# Fitting a nanobody to the cupin protein WbuC

How can a binder cover exposed nonpolar groups without stranding the polar and charged groups beside them? That is the problem at this site on WbuC, a bacterial cupin fold metalloprotein, where a helix and nearby loops mix leucine and proline with glutamate, glutamine and arginine.

Target sequence: MKTFGADYLISLTEEALRSPRQRQHRNVHETYQDACQRLFNAIEPGSYIRPHRHASDPKDELLVAVRGEMALITFDDHGKVMAAVHIGASQRDERLAIGAEVSSGTWHTVVALKPGCVLLEVKAGPFDPNRPKDLAPWAPEEGSPDASTYLQDLVRQLDR

Starting nanobody (VHH): DVQLVESGGGLVQPGGSLRLSCAASGFTFSINYMGWFRQAPGKEREFIGAINVGTGFTWYAYSEKGRFTISRDNSKNTLYLQMNSLRPEDTAVYYCAAIVFSRPLDEWYDYWGQGTLVTVSS

A model of the two together, with the target as the first chain:
């Protein structure tokens, strides 16, 4: 039996804070061949995850907020925001869902809105490292000069 | 000793602008985030927005309508809140916070200023 307590989540957040990308994940599954791929992803505000999808290796993806508050954003094929769902671990804010499921082939990203966010991600295995997720061609690369401005514009669109 | 000192509050007419400052001193450890909060009379303290000190990334409460802008002067260790198009419902005490993840205590810590009053009234 594996348990995931406060120490597990805290150490993951500490790694995320030291990472240049301001996020860090840990797989719960042992290999890419596991039929159930699941991981915890600590994500800090300012971490830019390029919009992406699973089209060449189709997988539905369940996303559950374990800590903090995040936005799950989906896009059409031209990069227009189609939906933005606020997910969070607190039950007191009626605007927050506890999670969402993204259908295969859907362009999406996640944005952290509070320090210390942790996301549980679940999708079918196996994972094929030769068929990684598709990166959105209309969105800037991570680490590029445009990435920070793009992320800020996405967050501002959440206010609509 | 750790201190956050807000300044720049006062009386302003509706439609006006005000810039708040928060000077941070006495920190012997890295601050991860700085932020602004406010508390109107009889209401809970609400988040306005924050900055990731390491990256410069700013974000705001999604209820915020784009009238407020957060910036930071690293050379002076000072956080700013520019407030424009002020309305009577913006009347509140405004607080600066520094947010620190502290190991080995393995917790987020909030350090708070004493607040500065903003009154928006004809």
């Amino acid at each position: 039996m594996k348990t995931f307590g406060a120490d597990y989540l805290i150490s993951l957040t500490e790694e995320a804070l030291r990472s240049p990308r301001q996020r860090q994940h840990r797989n719960v599954h042992e290999t890419y061949q596991d039929a159930c791929q699941r991981l915890f992803n600590a994500i800090e505000p300012g971490s830019y995850i390029r919009p992406h999808r699973h089209a060449s290796d189709p997988k539905d993806e369940l996303l559950v907020a374990v800590r903090g508050e995040m936005a799950l954003i989906t896009f059409d094929d031209h990069g227009k925001v189609m939906a933005a769902v606020h997910i969070g671990a607190s039950q007191r804010d009626e605007r927050l869902a506890i999670g969402a499921e993204v259908s295969s082939g859907t362009w999406h990203t996640v944005v952290a809105l509070k320090p210390g966010c942790v996301l549980l991600e679940v999708k079918a295995g196996p994972f094929d490292p030769n068929r990684p997720k598709d990166l959105a061609p209309w969105a800037p690369e991570e680490g590029s000069p445009d990435a920070s401005t793009y992320l800020q514009d996405l967050v501002r669109q959440l206010d609509r | 000793d750790v201190q956050l000192v807000e300044s720049g509050g006062g009386l302003v007419q509706p439609g006006g602008s005000l810039r708040l400052s928060c000077a941070a001193s006495g920190f012997t450890f890295s601050i991860n985030y700085m932020g602004w909060f406010r508390q109107a009379p009889g209401k809970e303290r609400e988040f306005i927005g924050a900055i990731n000190v390491g990256t410069g990334f700013t974000w705001y409460a999604y209820s915020e309508k784009g009238r407020f802008t957060i910036s930071r002067d690293n050379s002076k260790n000072t956080l700013y809140l520019q407030m424009n198009s002020l309305r009577p419902e913006d009347t509140a005490v405004y607080y600066c916070a520094a947010i620190v993840f502290s190991r080995p205590l393995d917790e987020w810590y909030d350090y708070w200023g004493q607040g500065t009053l903003v009154t928006v009234s004809s």

All structures and binding effects here are predicted by computation, and none is an experimental finding. Residues are numbered sequentially along each chain, not by an antibody scheme. Each step mutates the best binder so far, called the parent sequence, and is compared with it.

## Step 1: G54R/W108F

Q: Binder G54 in CDR2 has no steady contact, while W108 in CDR3 rests on target T13, L17, P115 and G116. Does G54R/W108F strengthen binding?

A: Yes, predicted binding strengthens, and both mutations are kept. The smaller F108 ring covers the same residues, and R54 grazes target L17 through P20 and Q22. Either mutation could be responsible.

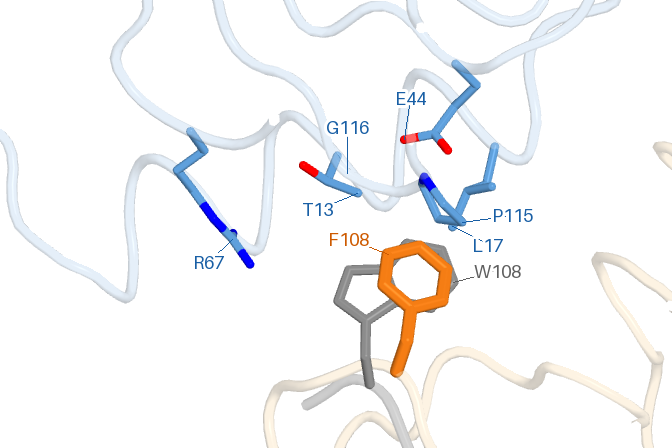
W108F near target T13, L17 and P115, with the old side chain gray, the new one orange and target residues blue. Dashes in these pictures mark polar contacts in a single prediction; the description keeps to bonds found in a majority of the models.

## Step 2: F101Y/R103S

Q: In CDR3, F101 touches target I10 and L17, while binder R103 touches target I10 and forms a salt bridge with E14. What's the verdict on F101Y/R103S?

A: Unfavourable, with far weaker predicted binding, so the parent sequence stays. No reliable pose emerges. Losing the charge pair or adding a hydroxyl at a nonpolar contact could each be costly.

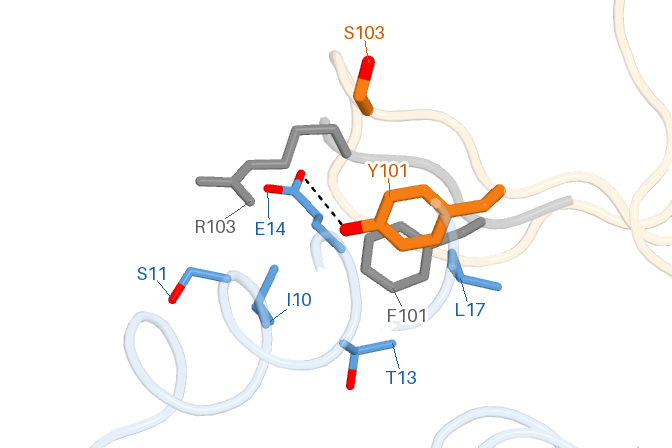
F101Y/R103S near target I10, E14 and L17.

## Step 3: R54G/Y109V

Q: Binder R54 only skims target L17 through P20 and Q22, and Y109 in CDR3 has no steady contact. If R54G/Y109V were the only difference, would binding remain the same?

A: No, it is predicted to fall sharply, and the pair is dropped. The variant cannot be placed with confidence. Such light contacts hardly explain the loss, though Y109 might support the shape of its loop.

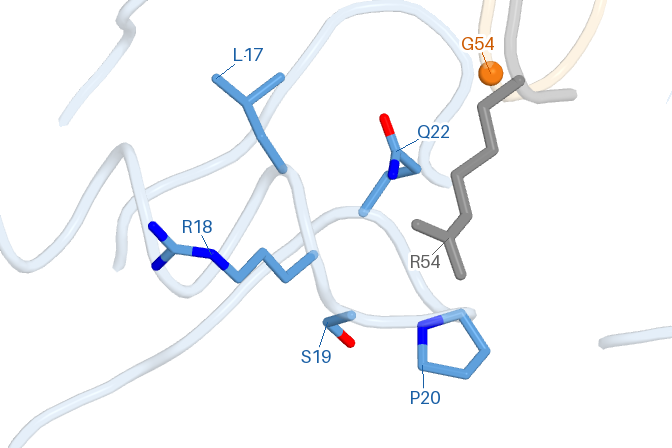
R54G near target L17, R18, S19, P20 and Q22.

## Step 4: W59V

Q: W59 in CDR2 lies against target P45 and hydrogen-bonds to the backbone of L113. Should W59V go into affinity maturation?

A: Yes, it is predicted to boost binding and joins the parent sequence. V59 touches target P45 and L113, and the pose shifts. Binder Y33 now packs against target E44, binder F47 meets target K114, and the binder's own E44 forms a salt bridge with target R92.

In exchange, binder Y33 and N52 lose their contacts with target P45, and binder F101 leaves target I10. The smaller side chain probably lets the nanobody reseat with its framework engaged, outweighing the lost hydrogen bonds.

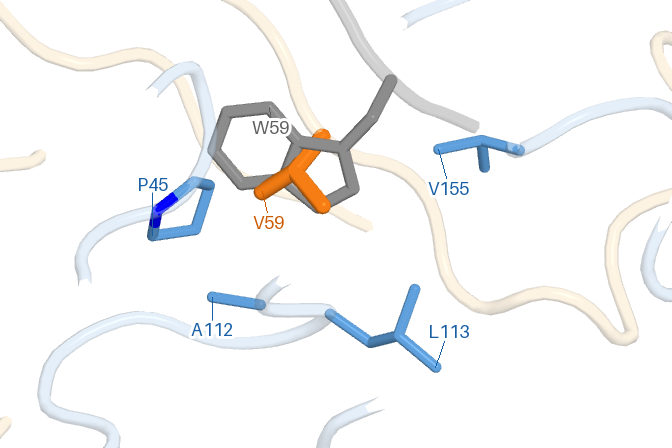
W59V near target P45 and L113.

## Step 5: V59L

Q: Binder V59 sits against target P45 and L113. Does V59L represent an improvement?

A: No, it is a large predicted regression, so valine stays. L59 retains only target P45, and the framework contacts with target R92, K114 and D159 disappear. Leucine is longer and branches farther from the backbone, which may disturb that seating.

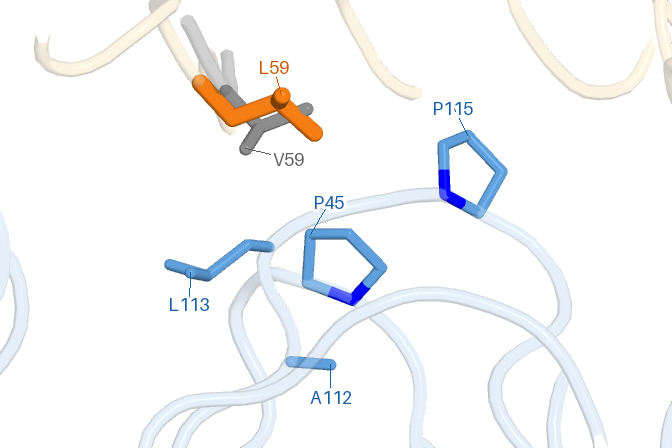
V59L near target P45, L113 and P115.

## Step 6: Y33Q

Q: Y33 in CDR1 hydrogen-bonds to target E44 and presses against both it and P115. Does Y33Q strengthen binding?

A: No, predicted binding gets much weaker, and tyrosine is retained. There is no dependable pose. Glutamine can form hydrogen bonds, but presumably cannot replace the ring's broad packing surface.

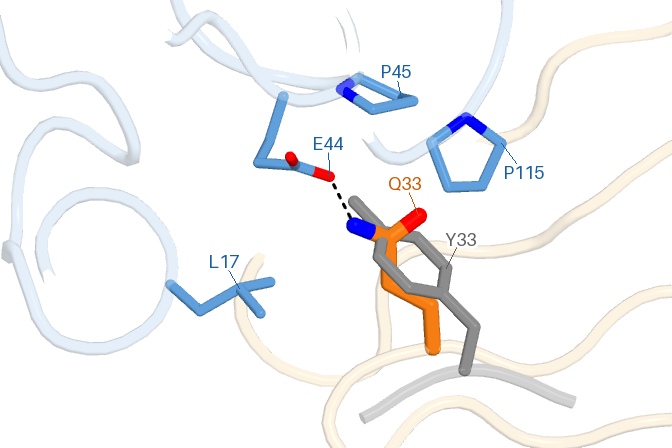
Y33Q near target L17, E44 and P115.

## Step 7: Y33R

Q: Binder Y33 contacts target P115 and the acidic E44, and arginine brings a positive charge. What's the verdict on Y33R?

A: Unfavourable, with far weaker modelled binding and no trustworthy pose. The parent sequence stands. A complementary charge apparently cannot make up for tyrosine's shape.

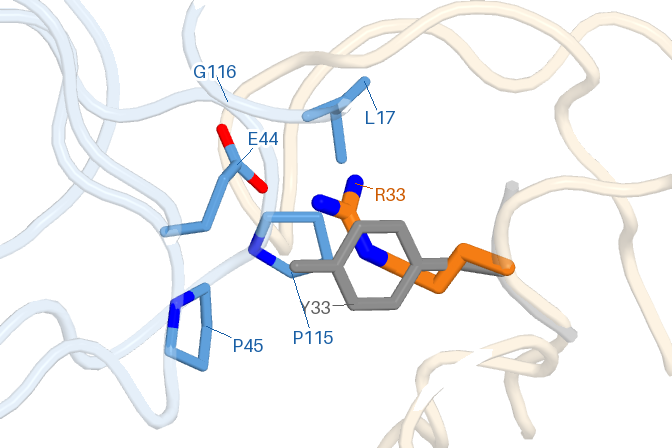
Y33R laid onto the parent's pose, near target E44 and P115.

## Step 8: F57L

Q: F57 in CDR2 covers target P45 and G46. If F57L were the only difference, would binding remain the same?

A: No, it is expected to decrease, so F57 stays. L57 touches target P45 but not G46. Binder A50 gains contact with target P115, while binder N52 loses its hydrogen bond to target Q22. A flat ring probably covers this proline-glycine stretch better than a branched chain.

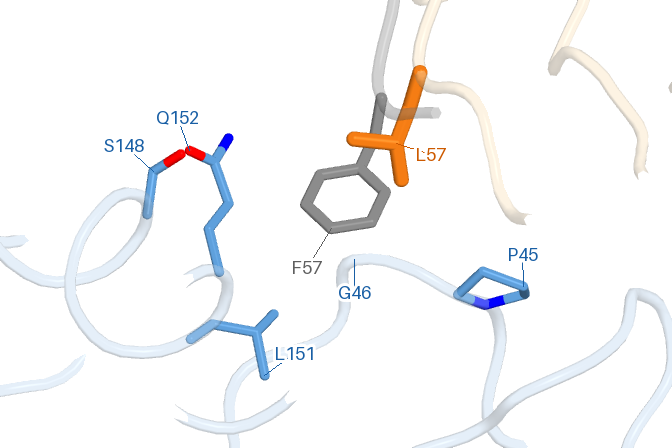
F57L near target P45 and G46.

## Step 9: Y33K

Q: Lysine puts a flexible, charged chain where binder Y33 meets target E44 and P115. Should Y33K be carried forward?

A: No, it is predicted to undermine binding severely, and its placement is uncertain. As with glutamine and arginine, the likely deficit is a rigid ring that packs while holding a hydrogen-bond donor in place.

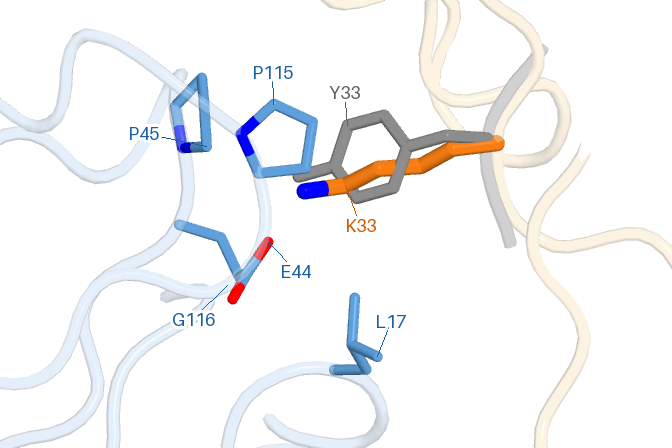
Y33K laid onto the parent's pose, near target E44 and P115.

## Step 10: T55Y

Q: T55 in CDR2 just brushes target Q22. Is T55Y an improvement?

A: No, computed binding regresses badly, and threonine stays. The bulky ring may not fit beside this target loop, but without a credible pose that remains a guess.

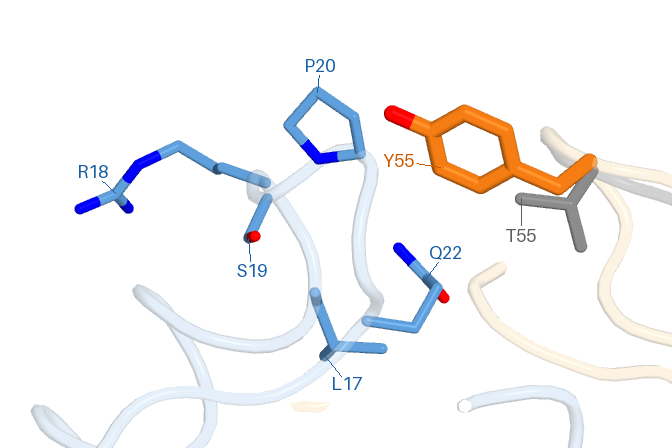
T55Y near target P20 and Q22.

## Step 11: F108I

Q: In the current parent sequence, F108 no longer has a steady target contact. Does F108I strengthen binding?

A: No, predicted binding stays about the same, and F108 is kept. I108 grazes target R67, and binder Y62 loses contact with target D159. Position 108 seems peripheral in this pose, which may explain its tolerance.

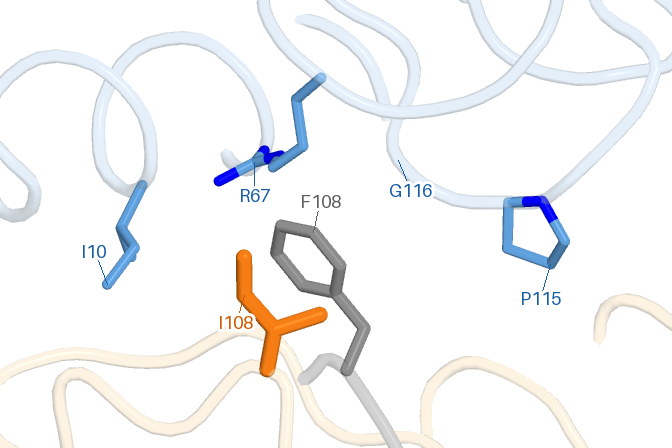
F108I near target I10, R67 and P115.

## Step 12: V59F

Q: Binder V59 contacts target P45 and L113. What's the verdict on the aromatic replacement V59F?

A: Unfavourable, with weaker predicted binding, so valine remains. F59 touches target P45 and P115, but binder F47 and Y62 lose target K114 and D159, respectively. Extra bulk may unsettle the framework, although size cannot be everything, since leucine fares worse.

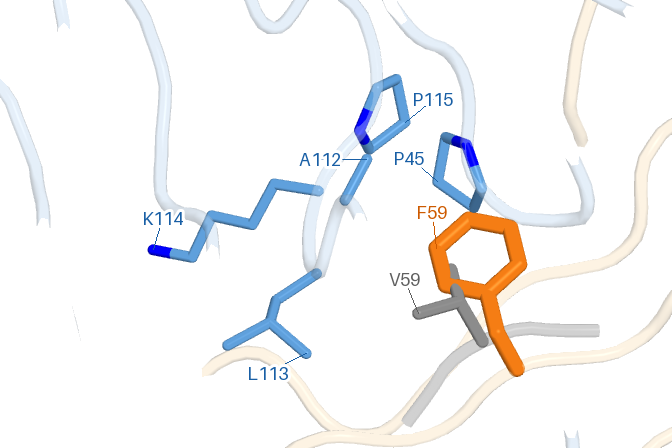
V59F near target P45, L113 and P115.

## Step 13: D110P

Q: D110 in CDR3 makes no steady contact with the target. If D110P were the only difference, would binding remain the same?

A: No, it is predicted to increase, and D110P enters the parent sequence. P110 has no steady contact either, and binder Y62 loses target D159, so contacts do not explain the gain. Proline restricts backbone rotation and might hold CDR3 in a useful shape.

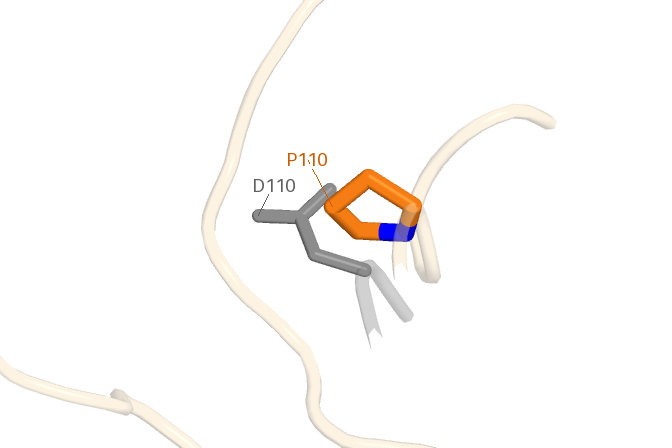
D110P, with no target residue close enough to be drawn.

## Step 14: F57V/F101K

Q: Binder F57 covers target P45 and G46, and binder F101 now nestles among target T13, L17, P115 and G116. Should F57V/F101K go into affinity maturation?

A: No, it greatly undermines modelled binding. V57 scarcely reaches target P45 and G46, while K101 moves to target I10 and forms a salt bridge with E14. Binder V59 and F108 pick up target P115 and T13, respectively. These gains apparently cannot replace the aromatic packing, though neither mutation can be blamed alone.

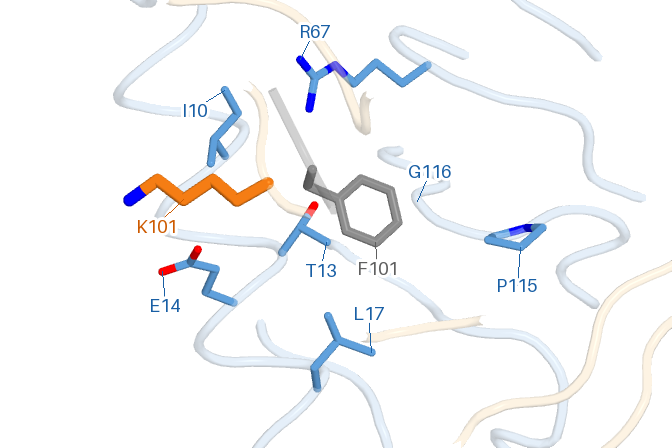
F101K near target I10, E14 and L17.

## Step 15: V59W/F101Y

Q: Binder V59 touches target P45, and binder F101 occupies the target's T13, L17, P115 and G116 patch. Does V59W/F101Y represent an improvement?

A: No, predicted binding is about the same, and the parent sequence stays. The pose shifts, with W59 touching target P45 and L113 and hydrogen-bonding to the L113 backbone. Binder Y101 lies against target E14 and L17 and hydrogen-bonds to E14.

Binder Y33 and N52 regain target P45, and binder F57 reaches target V155. However, binder N32, Y33 and F47 lose packing against target L17, E44 and K114, respectively. This looks like an even trade between two seatings.

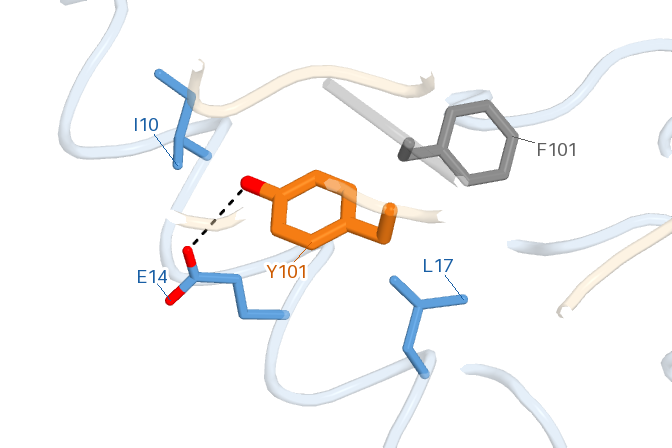
F101Y near target I10, E14 and L17, with the old binder laid onto the new pose.

## Step 16: T55Q

Q: Binder T55 now rests against target Q22. Does T55Q strengthen binding?

A: No, predicted binding weakens, and T55 stays. Q55 still touches target Q22, but binder F108 loses target R67. The local contact explains little, though this result and T55Y together suggest a preference for a short side chain.

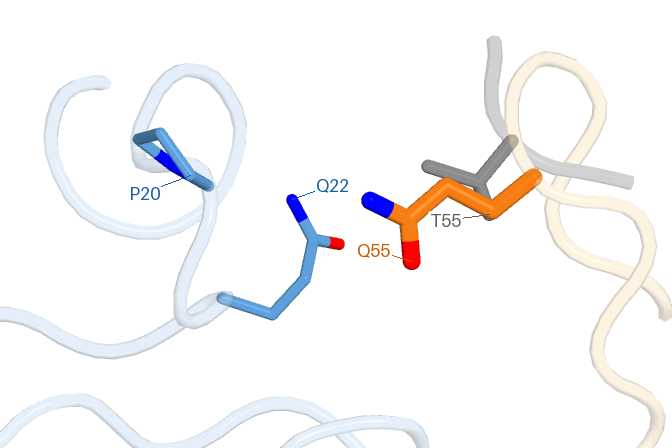
T55Q near target P20 and Q22.

## Step 17: F101D/S102V

Q: Binder F101 contacts target T13, L17, P115 and G116, while its neighbour S102 skims target I10. What's the verdict on F101D/S102V?

A: Unfavourable, with much weaker predicted binding, so neither is kept. D101 has no steady contact, and binder F108 loses target R67. V102 touches target T13 and makes a backbone hydrogen bond to R67. A carboxylate probably suits the largely nonpolar patch poorly, but its effect is not isolated.

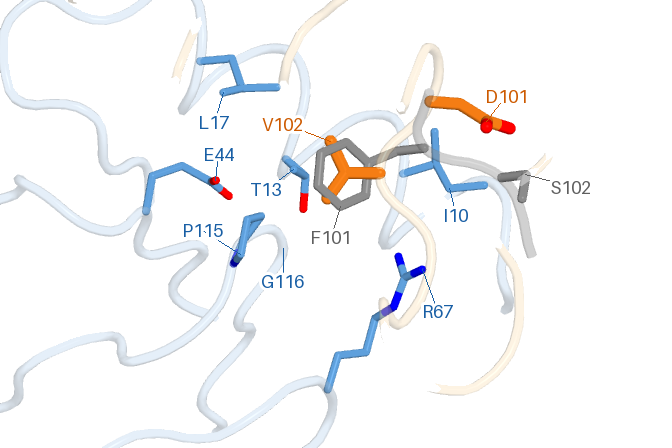
F101D/S102V near target T13, L17, R67 and P115.

## The resulting design

The best design carries G54R/W59V/W108F/D110P and is predicted to bind far better than the start. Confidence in its modelled interface is moderate.

Final sequence: DVQLVESGGGLVQPGGSLRLSCAASGFTFSINYMGWFRQAPGKEREFIGAINVRTGFTVYAYSEKGRFTISRDNSKNTLYLQMNSLRPEDTAVYYCAAIVFSRPLDEFYPYWGQGTLVTVSS

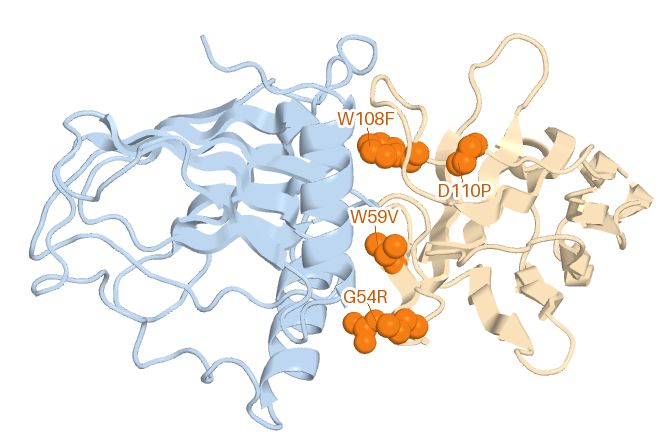
The final complex, with the target pale blue, the binder pale orange and side chains that differ from the start as orange spheres.

## What this target wants

The predictions favor a core of aromatic binder residues. Y33 hydrogen-bonds to target E44 and packs against L17 and P115. Binder F57 covers target P45 and G46, and binder F101 fills the patch between target T13, L17, P115 and G116.

Around that core, they favor compact side chains: threonine at binder position 55, which joins N52 at target Q22, and valine at 59, against target P45. Valine appears to let framework E44 and F47 reach target R92 and K114. Proline is favored at binder position 110, perhaps for loop shape. Binder R54 ends up hydrogen-bonded to the target's L17 backbone, though its separate value is untested, and position 108 accepts phenylalanine or isoleucine.

The predictions argue against flexible polar replacements for binder Y33, aliphatic replacements for F57, and larger residues introduced alone at 55 or 59. Charge at 101 also looks unpromising, although it appears only in paired mutations. Here, nonpolar packing seems a poor thing to trade for a possible salt bridge.